# Nanobody replacements against a plant mitochondrial protease subunit

The target was mitochondrial inner membrane protease subunit 2 from a flowering plant. The site centred on a short helix and its surrounding loops, which offered aromatic, polar and charged side chains to a 118-residue nanobody. All structures and binding effects here were computed, and none was measured.

Target sequence: MGTLSSLWLLSKRVVTGGLIGITISDRWFSLNPVRGFSMQPTLVPFTQASVGSLGGDVLLVEKFCLEKYRFSHGDVIIFKSPSDHRRMMVKRLIALPGDWIRDPESHDIIQIPYGHCWVEGDNSTSSFDSRAFGPIPLGLVKGRATHVIWPPQRVGRVQKRMPTGRISSI

Starting nanobody: QVQLQESGGGLVQPGGSLRLSCAASGSIGSIRSMGWYRQVPGKERELVATIIRSGGTYFADSARGRFTISRGNAKNTVYLQMNNLKPEDTAVYYCWSTLNLPYATFTWGQGTQVTVSS

This is the structural model for those sequences.
Amino acid sequence: MGTLSSLWLLSKRVVTGGLIGITISDRWFSLNPVRGFSMQPTLVPFTQASVGSLGGDVLLVEKFCLEKYRFSHGDVIIFKSPSDHRRMMVKRLIALPGDWIRDPESHDIIQIPYGHCWVEGDNSTSSFDSRAFGPIPLGLVKGRATHVIWPPQRVGRVQKRMPTGRISSI
Amino acid sequence: QVQLQESGGGLVQPGGSLRLSCAASGSIGSIRSMGWYRQVPGKERELVATIIRSGGTYFADSARGRFTISRGNAKNTVYLQMNNLKPEDTAVYYCWSTLNLPYATFTWGQGTQVTVSS
Repeated sequence: MGTLSSLWLLSKRVVTGGLIGITISDRWFSLNPVRGFSMQPTLVPFTQASVGSLGGDVLLVEKFCLEKYRFSHGDVIIFKSPSDHRRMMVKRLIALPGDWIRDPESHDIIQIPYGHCWVEGDNSTSSFDSRAFGPIPLGLVKGRATHVIWPPQRVGRVQKRMPTGRISSI
Repeated sequence: QVQLQESGGGLVQPGGSLRLSCAASGSIGSIRSMGWYRQVPGKERELVATIIRSGGTYFADSARGRFTISRGNAKNTVYLQMNNLKPEDTAVYYCWSTLNLPYATFTWGQGTQVTVSS
């Protein structure tokens, strides 16, 4: 077994591993850098990389939830912006179809329409979310963030949280 | 239905200031939020600033600290105060609004040109 034969075998393994990785990312997972300040302090954006010198958070996003739209209250989701379909947004899922919530702007209790959800950023003073544009179609949702995988100091699960009093059962 | 009319664009030198106005007409009681988008030819659109009915605001990173957004006393006019203007702020600025409906619904103005050059 010569050195050239060993290099060929290693090269084939690297290419095979790369193709498997691409397939997994395309079907079941993706890696998404955090952009914007709307999820602070839960998530730290790349554009604020001066803090800690390690850059912003990178999310592991799972796509299994999309097959049956199995979302839970308090999940952090990735979705296409309703105002510009080319931009991705990260927000916390507050309400699911049929839920009743208090609209913080009108003070009315509203029901989330079938096939829609209500999303809010954790940083309420700096978040463009359903408080501004209302419920979004579930069809815009592209995945659920499960973990921060970078930087090393921040590796861990994304916490599922619900603000108290946001969902009303009438 | 809501109609939006922008005004206040123009030519300004670097470091200067400009105030854009957006007046809403029609069914203005149905407005949930208003804001500003900008479009540089050949580049992606950028959300600049948003103000919601309760007075909460949002700014893009490029505008934070230099721009302010406010609403007039009648609540049907929105102002974008742009300070310390730079050549990269040159764009067409569009007013937009969302309506208080069960889904996100956006209405756009026709745009006003802002040019920053010496």

Numbering runs sequentially along each chain, without an antibody scheme. The target's helix spanned S130 to F133, with F128, P82, S83, D103 and E105 in nearby loops. Each variant was compared with the template, meaning the best design up to that point.

## CDR1 and CDR3 beside the helix

The CDR1 replacement S33→Y was predicted to bind far more weakly. The serine had hydrogen-bonded to the backbone of target A132 and packed against that residue. With tyrosine the complex could not be modelled reliably, perhaps because a large ring did not fit so close to the helix.

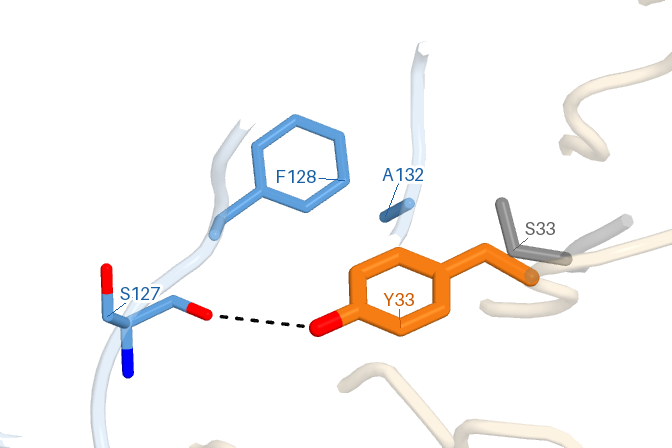
S33→Y near target S127, F128 and A132, with the old side chain gray, the new one orange and target residues blue. Dashes in these pictures mark polar contacts in a single prediction; only those that persist from model to model count as bonds in the text.

S33→D also lowered predicted affinity sharply, leaving the binder's placement uncertain. Aspartate is fairly small, but it is charged and cannot donate a hydrogen bond as serine can, so size was probably not the only constraint.

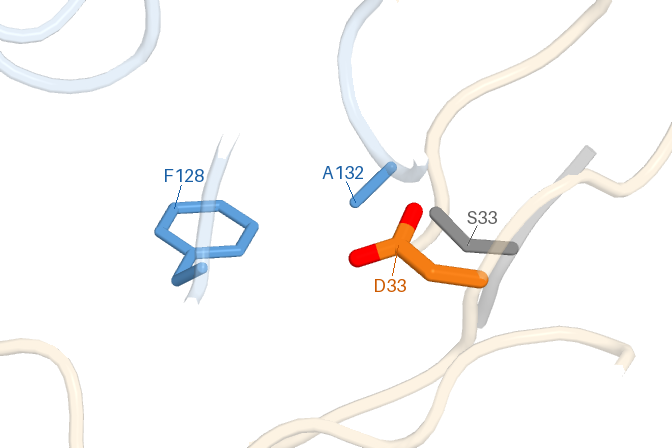
S33→D beside target F128 and A132.

With F106→P in CDR3, the modelled interface deteriorated. The phenylalanine had lain against target P82, S83, F128 and F133, whereas proline only grazed S83. Binder A104 also lost its packing and its backbone hydrogen bond to target P135, suggesting that the ring had helped seat the loop.

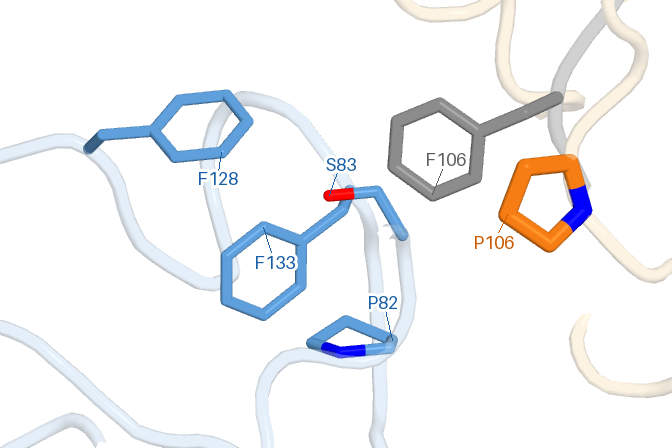
F106→P with target P82, S83, F128 and F133.

## CDR2 and the neighbouring loops

I52→T in CDR2 was predicted to bind more tightly, and it became the template. Threonine kept the isoleucine's packing against target E105 and A132 and added a hydrogen bond to E105. A branched side chain with a hydroxyl seemed to suit this partly acidic spot better than pure hydrocarbon.

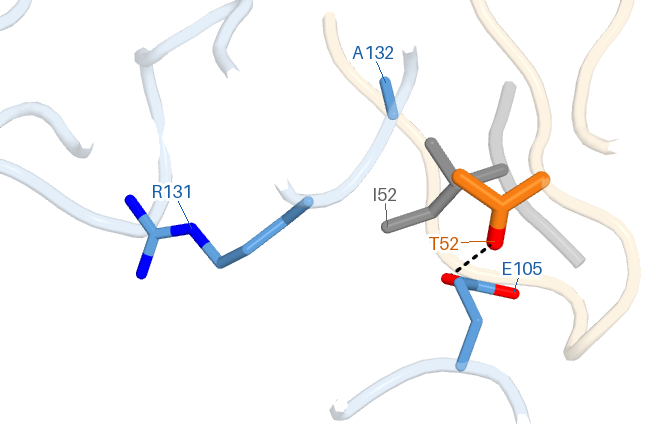
I52→T with target E105, R131 and A132.

On the new template, S33→D was predicted to destabilize the complex severely. The serine's bond to the target A132 backbone was again given up, and no dependable binding mode emerged.

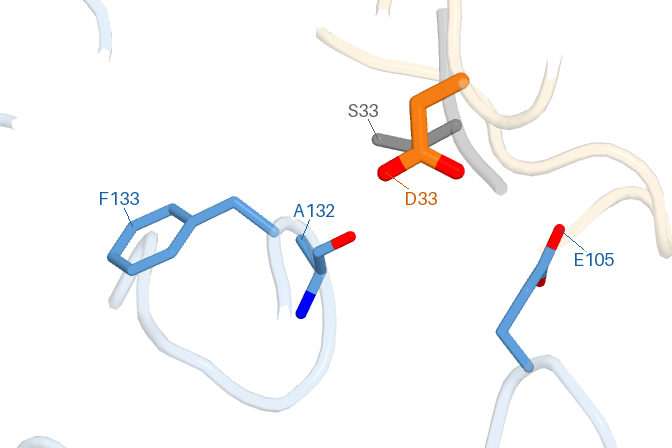
S33→D among target E105, A132 and F133.

Predicted affinity was essentially unchanged by P102→I in CDR3. The proline had touched target P113, while isoleucine found no lasting partner, so that contact appeared dispensable. The template was kept.

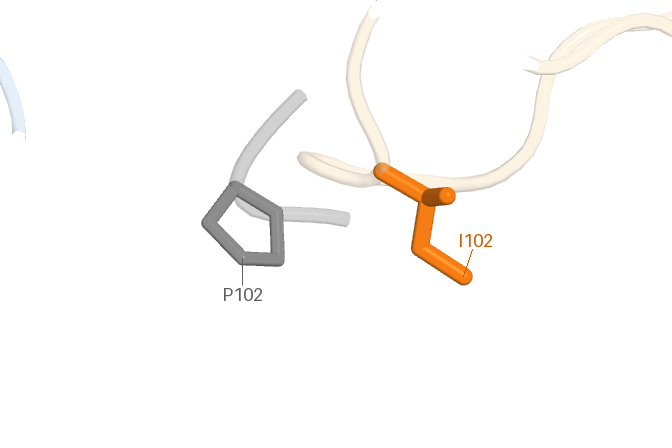
P102→I, with the old binder overlaid on the new pose and no target residue near enough to show.

## The helix and its flanks

Combining R32→N in CDR1 with T98→L in CDR3 made predicted affinity much lower. The arginine had formed a salt bridge with target D103, hydrogen-bonded to the backbone of S130, R131 and A132, and packed along the helix. Binder T98 had rested on target F133. Asparagine lacks arginine's reach and charge, a plausible cause, but the variant gave no trustworthy structure and the two effects could not be separated.

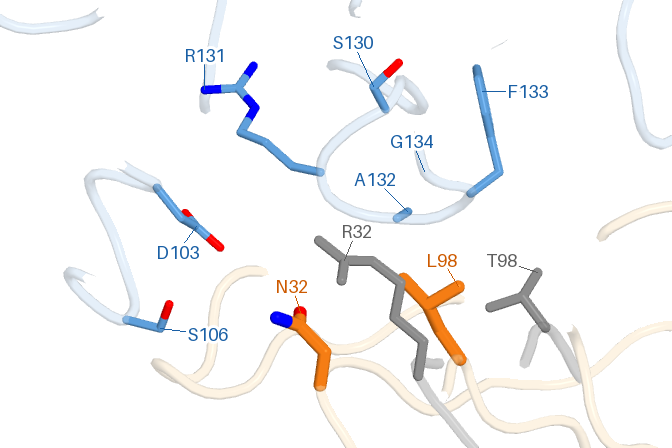
R32→N and T98→L around target D103 and S130 to G134.

Y58→W in CDR2 with A104→M in CDR3 was predicted to bind about as well as the template. Tryptophan covered target S126 to F128, where tyrosine had touched only S127. Methionine reached target I136 and P137 but lost alanine's backbone bond to P135. Binder R32 and F106 also shed contacts, so gains and losses may have cancelled.

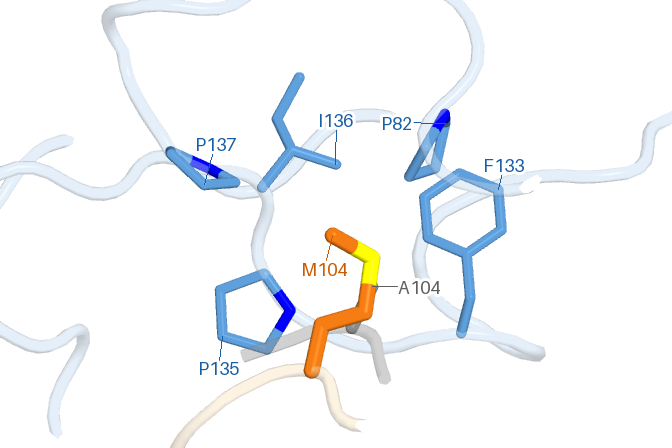
A104→M with target P82, F133, P135, I136 and P137.

The pair R32→Y and S54→I was predicted to bind worse. Tyrosine still lay on target A132 to G134, but without arginine's salt bridge or backbone bonds. In CDR2, isoleucine exchanged serine's hydrogen bonds to target E105 for packing, and binder T52 lost its hold on E105 too. Nonpolar contact apparently could not replace this polar network.

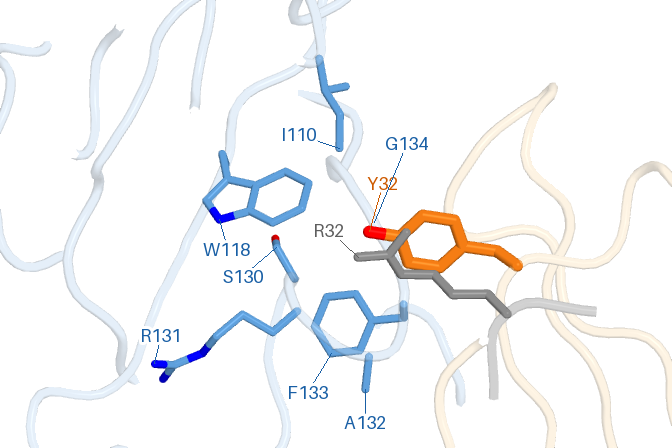
R32→Y with target I110, W118 and S130 to G134.

F106→R was predicted to destabilize the complex. Arginine merely brushed target S83, abandoning P82, F128 and F133, a largely nonpolar patch that probably had little to offer a charged group. A new salt bridge between binder E44 and target R86 did not compensate.

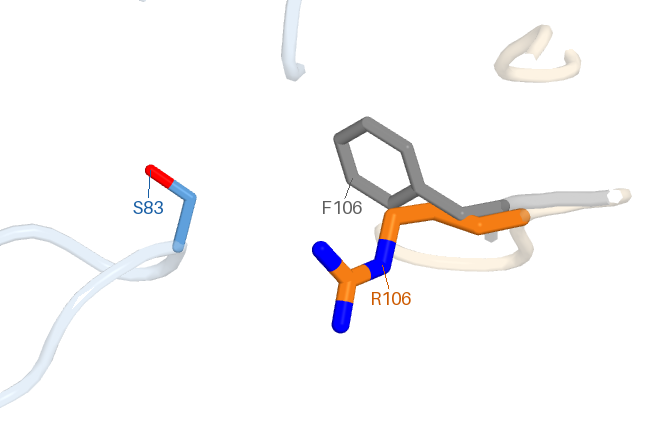
F106→R near target S83, with the old binder overlaid on the new pose.

With S33→R and the CDR3 replacement Y103→S, the variant was predicted to bind far worse. The original residues had contacted target A132 and H116, respectively, and the new complex could not be placed with confidence. The earlier results at position 33 made the arginine the likelier cause, though it was not tested alone.

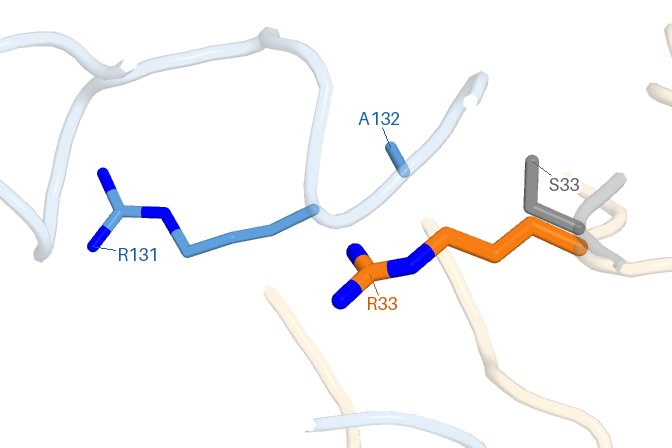
S33→R beside target R131 and A132.

## The E105 loop and the surface under CDR3

S54→T with P102→L left the modelled interface about as good as before. Threonine preserved both of serine's hydrogen bonds to target E105 and added some packing. Leucine only skimmed target P113 and P135, consistent with binder position 102 contributing little.

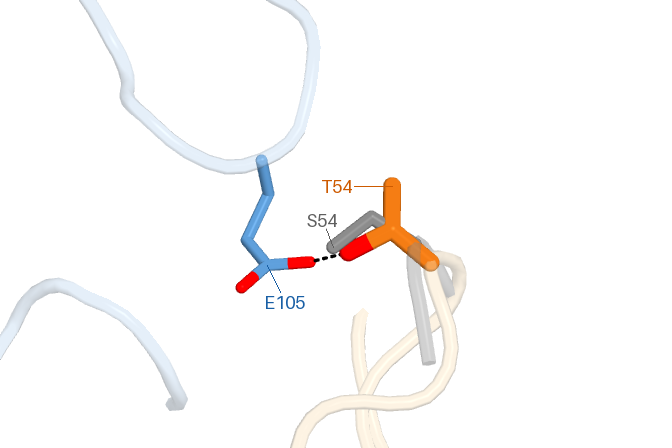
S54→T next to target E105.

Nor did predicted affinity shift appreciably with S54→R and A104→D. Arginine kept the backbone bond to target E105 and lost the side-chain one, but gained a hydrogen bond to H107. Aspartate touched target P137 in place of alanine's P82, F133 and P135. Either both positions were tolerant or their effects offset each other.

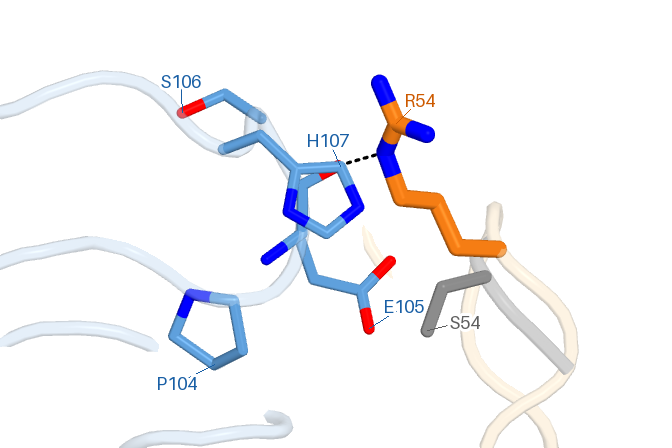
S54→R with target P104, E105, S106 and H107.

A104→L alone was predicted to bind much like the template. Leucine retained the packing on target P82 and F133 but not the backbone bond to P135, while binder E44 gained a salt bridge to target R86. Extra bulk here brought no evident benefit.

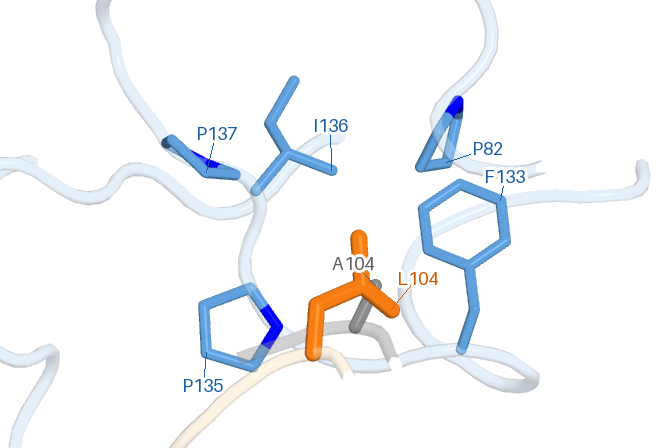
A104→L with target P82, F133, P135, I136 and P137.

The modelled interface deteriorated greatly when R53→D in CDR2 accompanied F106→R. Binder position 53 lost its backbone bond to target E105, position 106 kept only target P82, and binder R32 lost contacts with the helix. The drop exceeded that for F106→R alone, possibly because the aspartate was repelled by the acidic E105 loop.

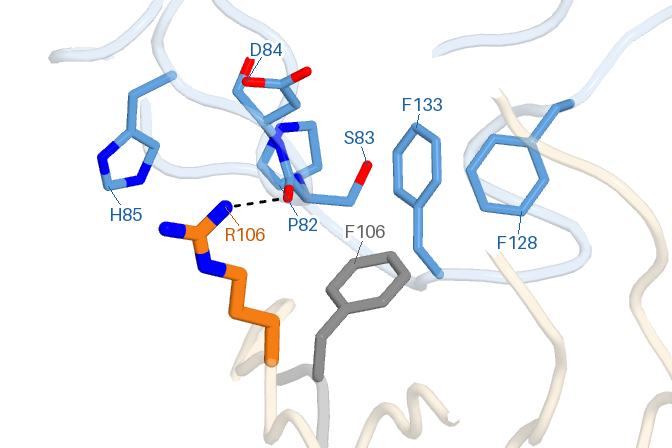
F106→R with target P82 to H85, F128 and F133.

Y103→D made little difference to predicted affinity. The tyrosine's packing on target H116 gave way to a hydrogen bond, and the backbone of binder P102 bonded to H116 as well. This spot seemed to accept either kind of contact, and the template still carried only I52→T.

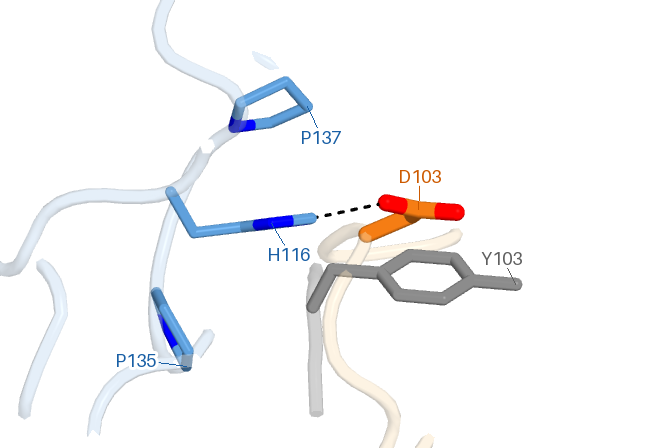
Y103→D with target H116, P135 and P137.

## Between the helix and E105

R32→P together with S54→G was predicted to bind more weakly. Proline made none of arginine's contacts with target D103 and the helix, and glycine lost serine's hydrogen bonds to target E105. Binder R53 lost its bond to E105 too. Both polar attachments were affected, so neither replacement could be blamed alone.

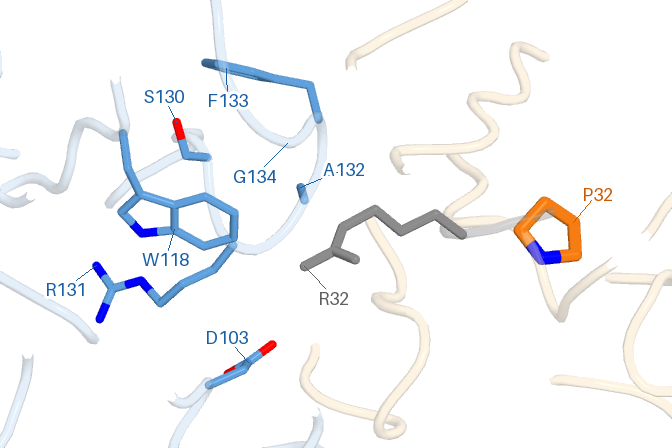
R32→P with target D103, W118 and S130 to G134.

For T98→S with N100→L in CDR3, predicted affinity was much higher, and both entered the template. Serine only lightly touched target A132 and F133, where threonine had packed on F133. Leucine packed against target E105, whereas asparagine had lacked a stable partner. Elsewhere, binder S33, W96 and Y103 gained packing, while R32 lost two bonds to the target backbone. The smaller serine may have let the loop settle as leucine added contact, but neither was tested alone, and these mixed changes did not fully explain so large a gain.

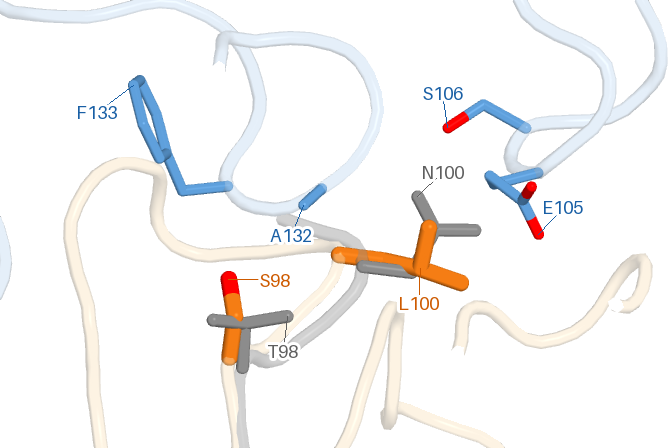
T98→S and N100→L with target E105, S106, A132 and F133.

## What this target wants from a binder

The best design carried I52→T, T98→S and N100→L. It had a confidently modelled interface and was predicted to bind far better than the starting nanobody.

Final nanobody: QVQLQESGGGLVQPGGSLRLSCAASGSIGSIRSMGWYRQVPGKERELVATITRSGGTYFADSARGRFTISRGNAKNTVYLQMNNLKPEDTAVYYCWSSLLLPYATFTWGQGTQVTVSS

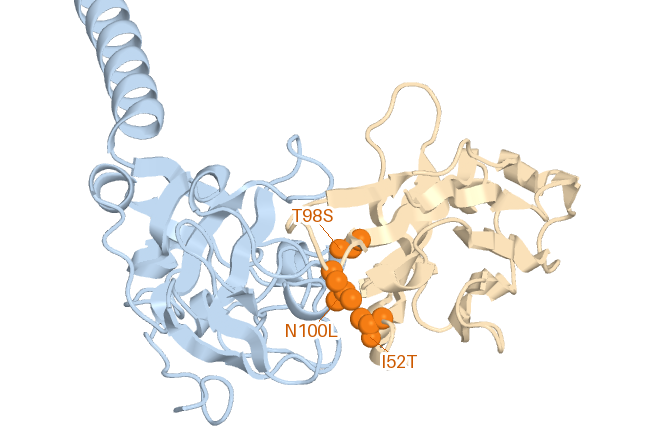
The final complex, with the target pale blue, the binder pale orange and side chains that differ from the start as orange spheres.

The predictions favored a small, neutral hydrogen-bond donor at binder position 33, against the backbone of target A132. They also favored an aromatic ring at binder 106, over target P82, S83 and F133. Arginine at binder 32, reaching target D103 and the helix, looked important, although it was only replaced in pairs.

Around target E105, the models preferred threonine at binder 52 and supported keeping a hydrogen-bonding side chain at 54. Serine at 98 and leucine at 100 were favored as a pair. Binder positions 58, 102, 103 and 104 tolerated changes without predicted gain.

The predictions argued against bulk or charge at binder 33, proline or arginine at 106, and removing R32. More tentatively, they disfavored an acidic residue at binder 53, beside the target's E105.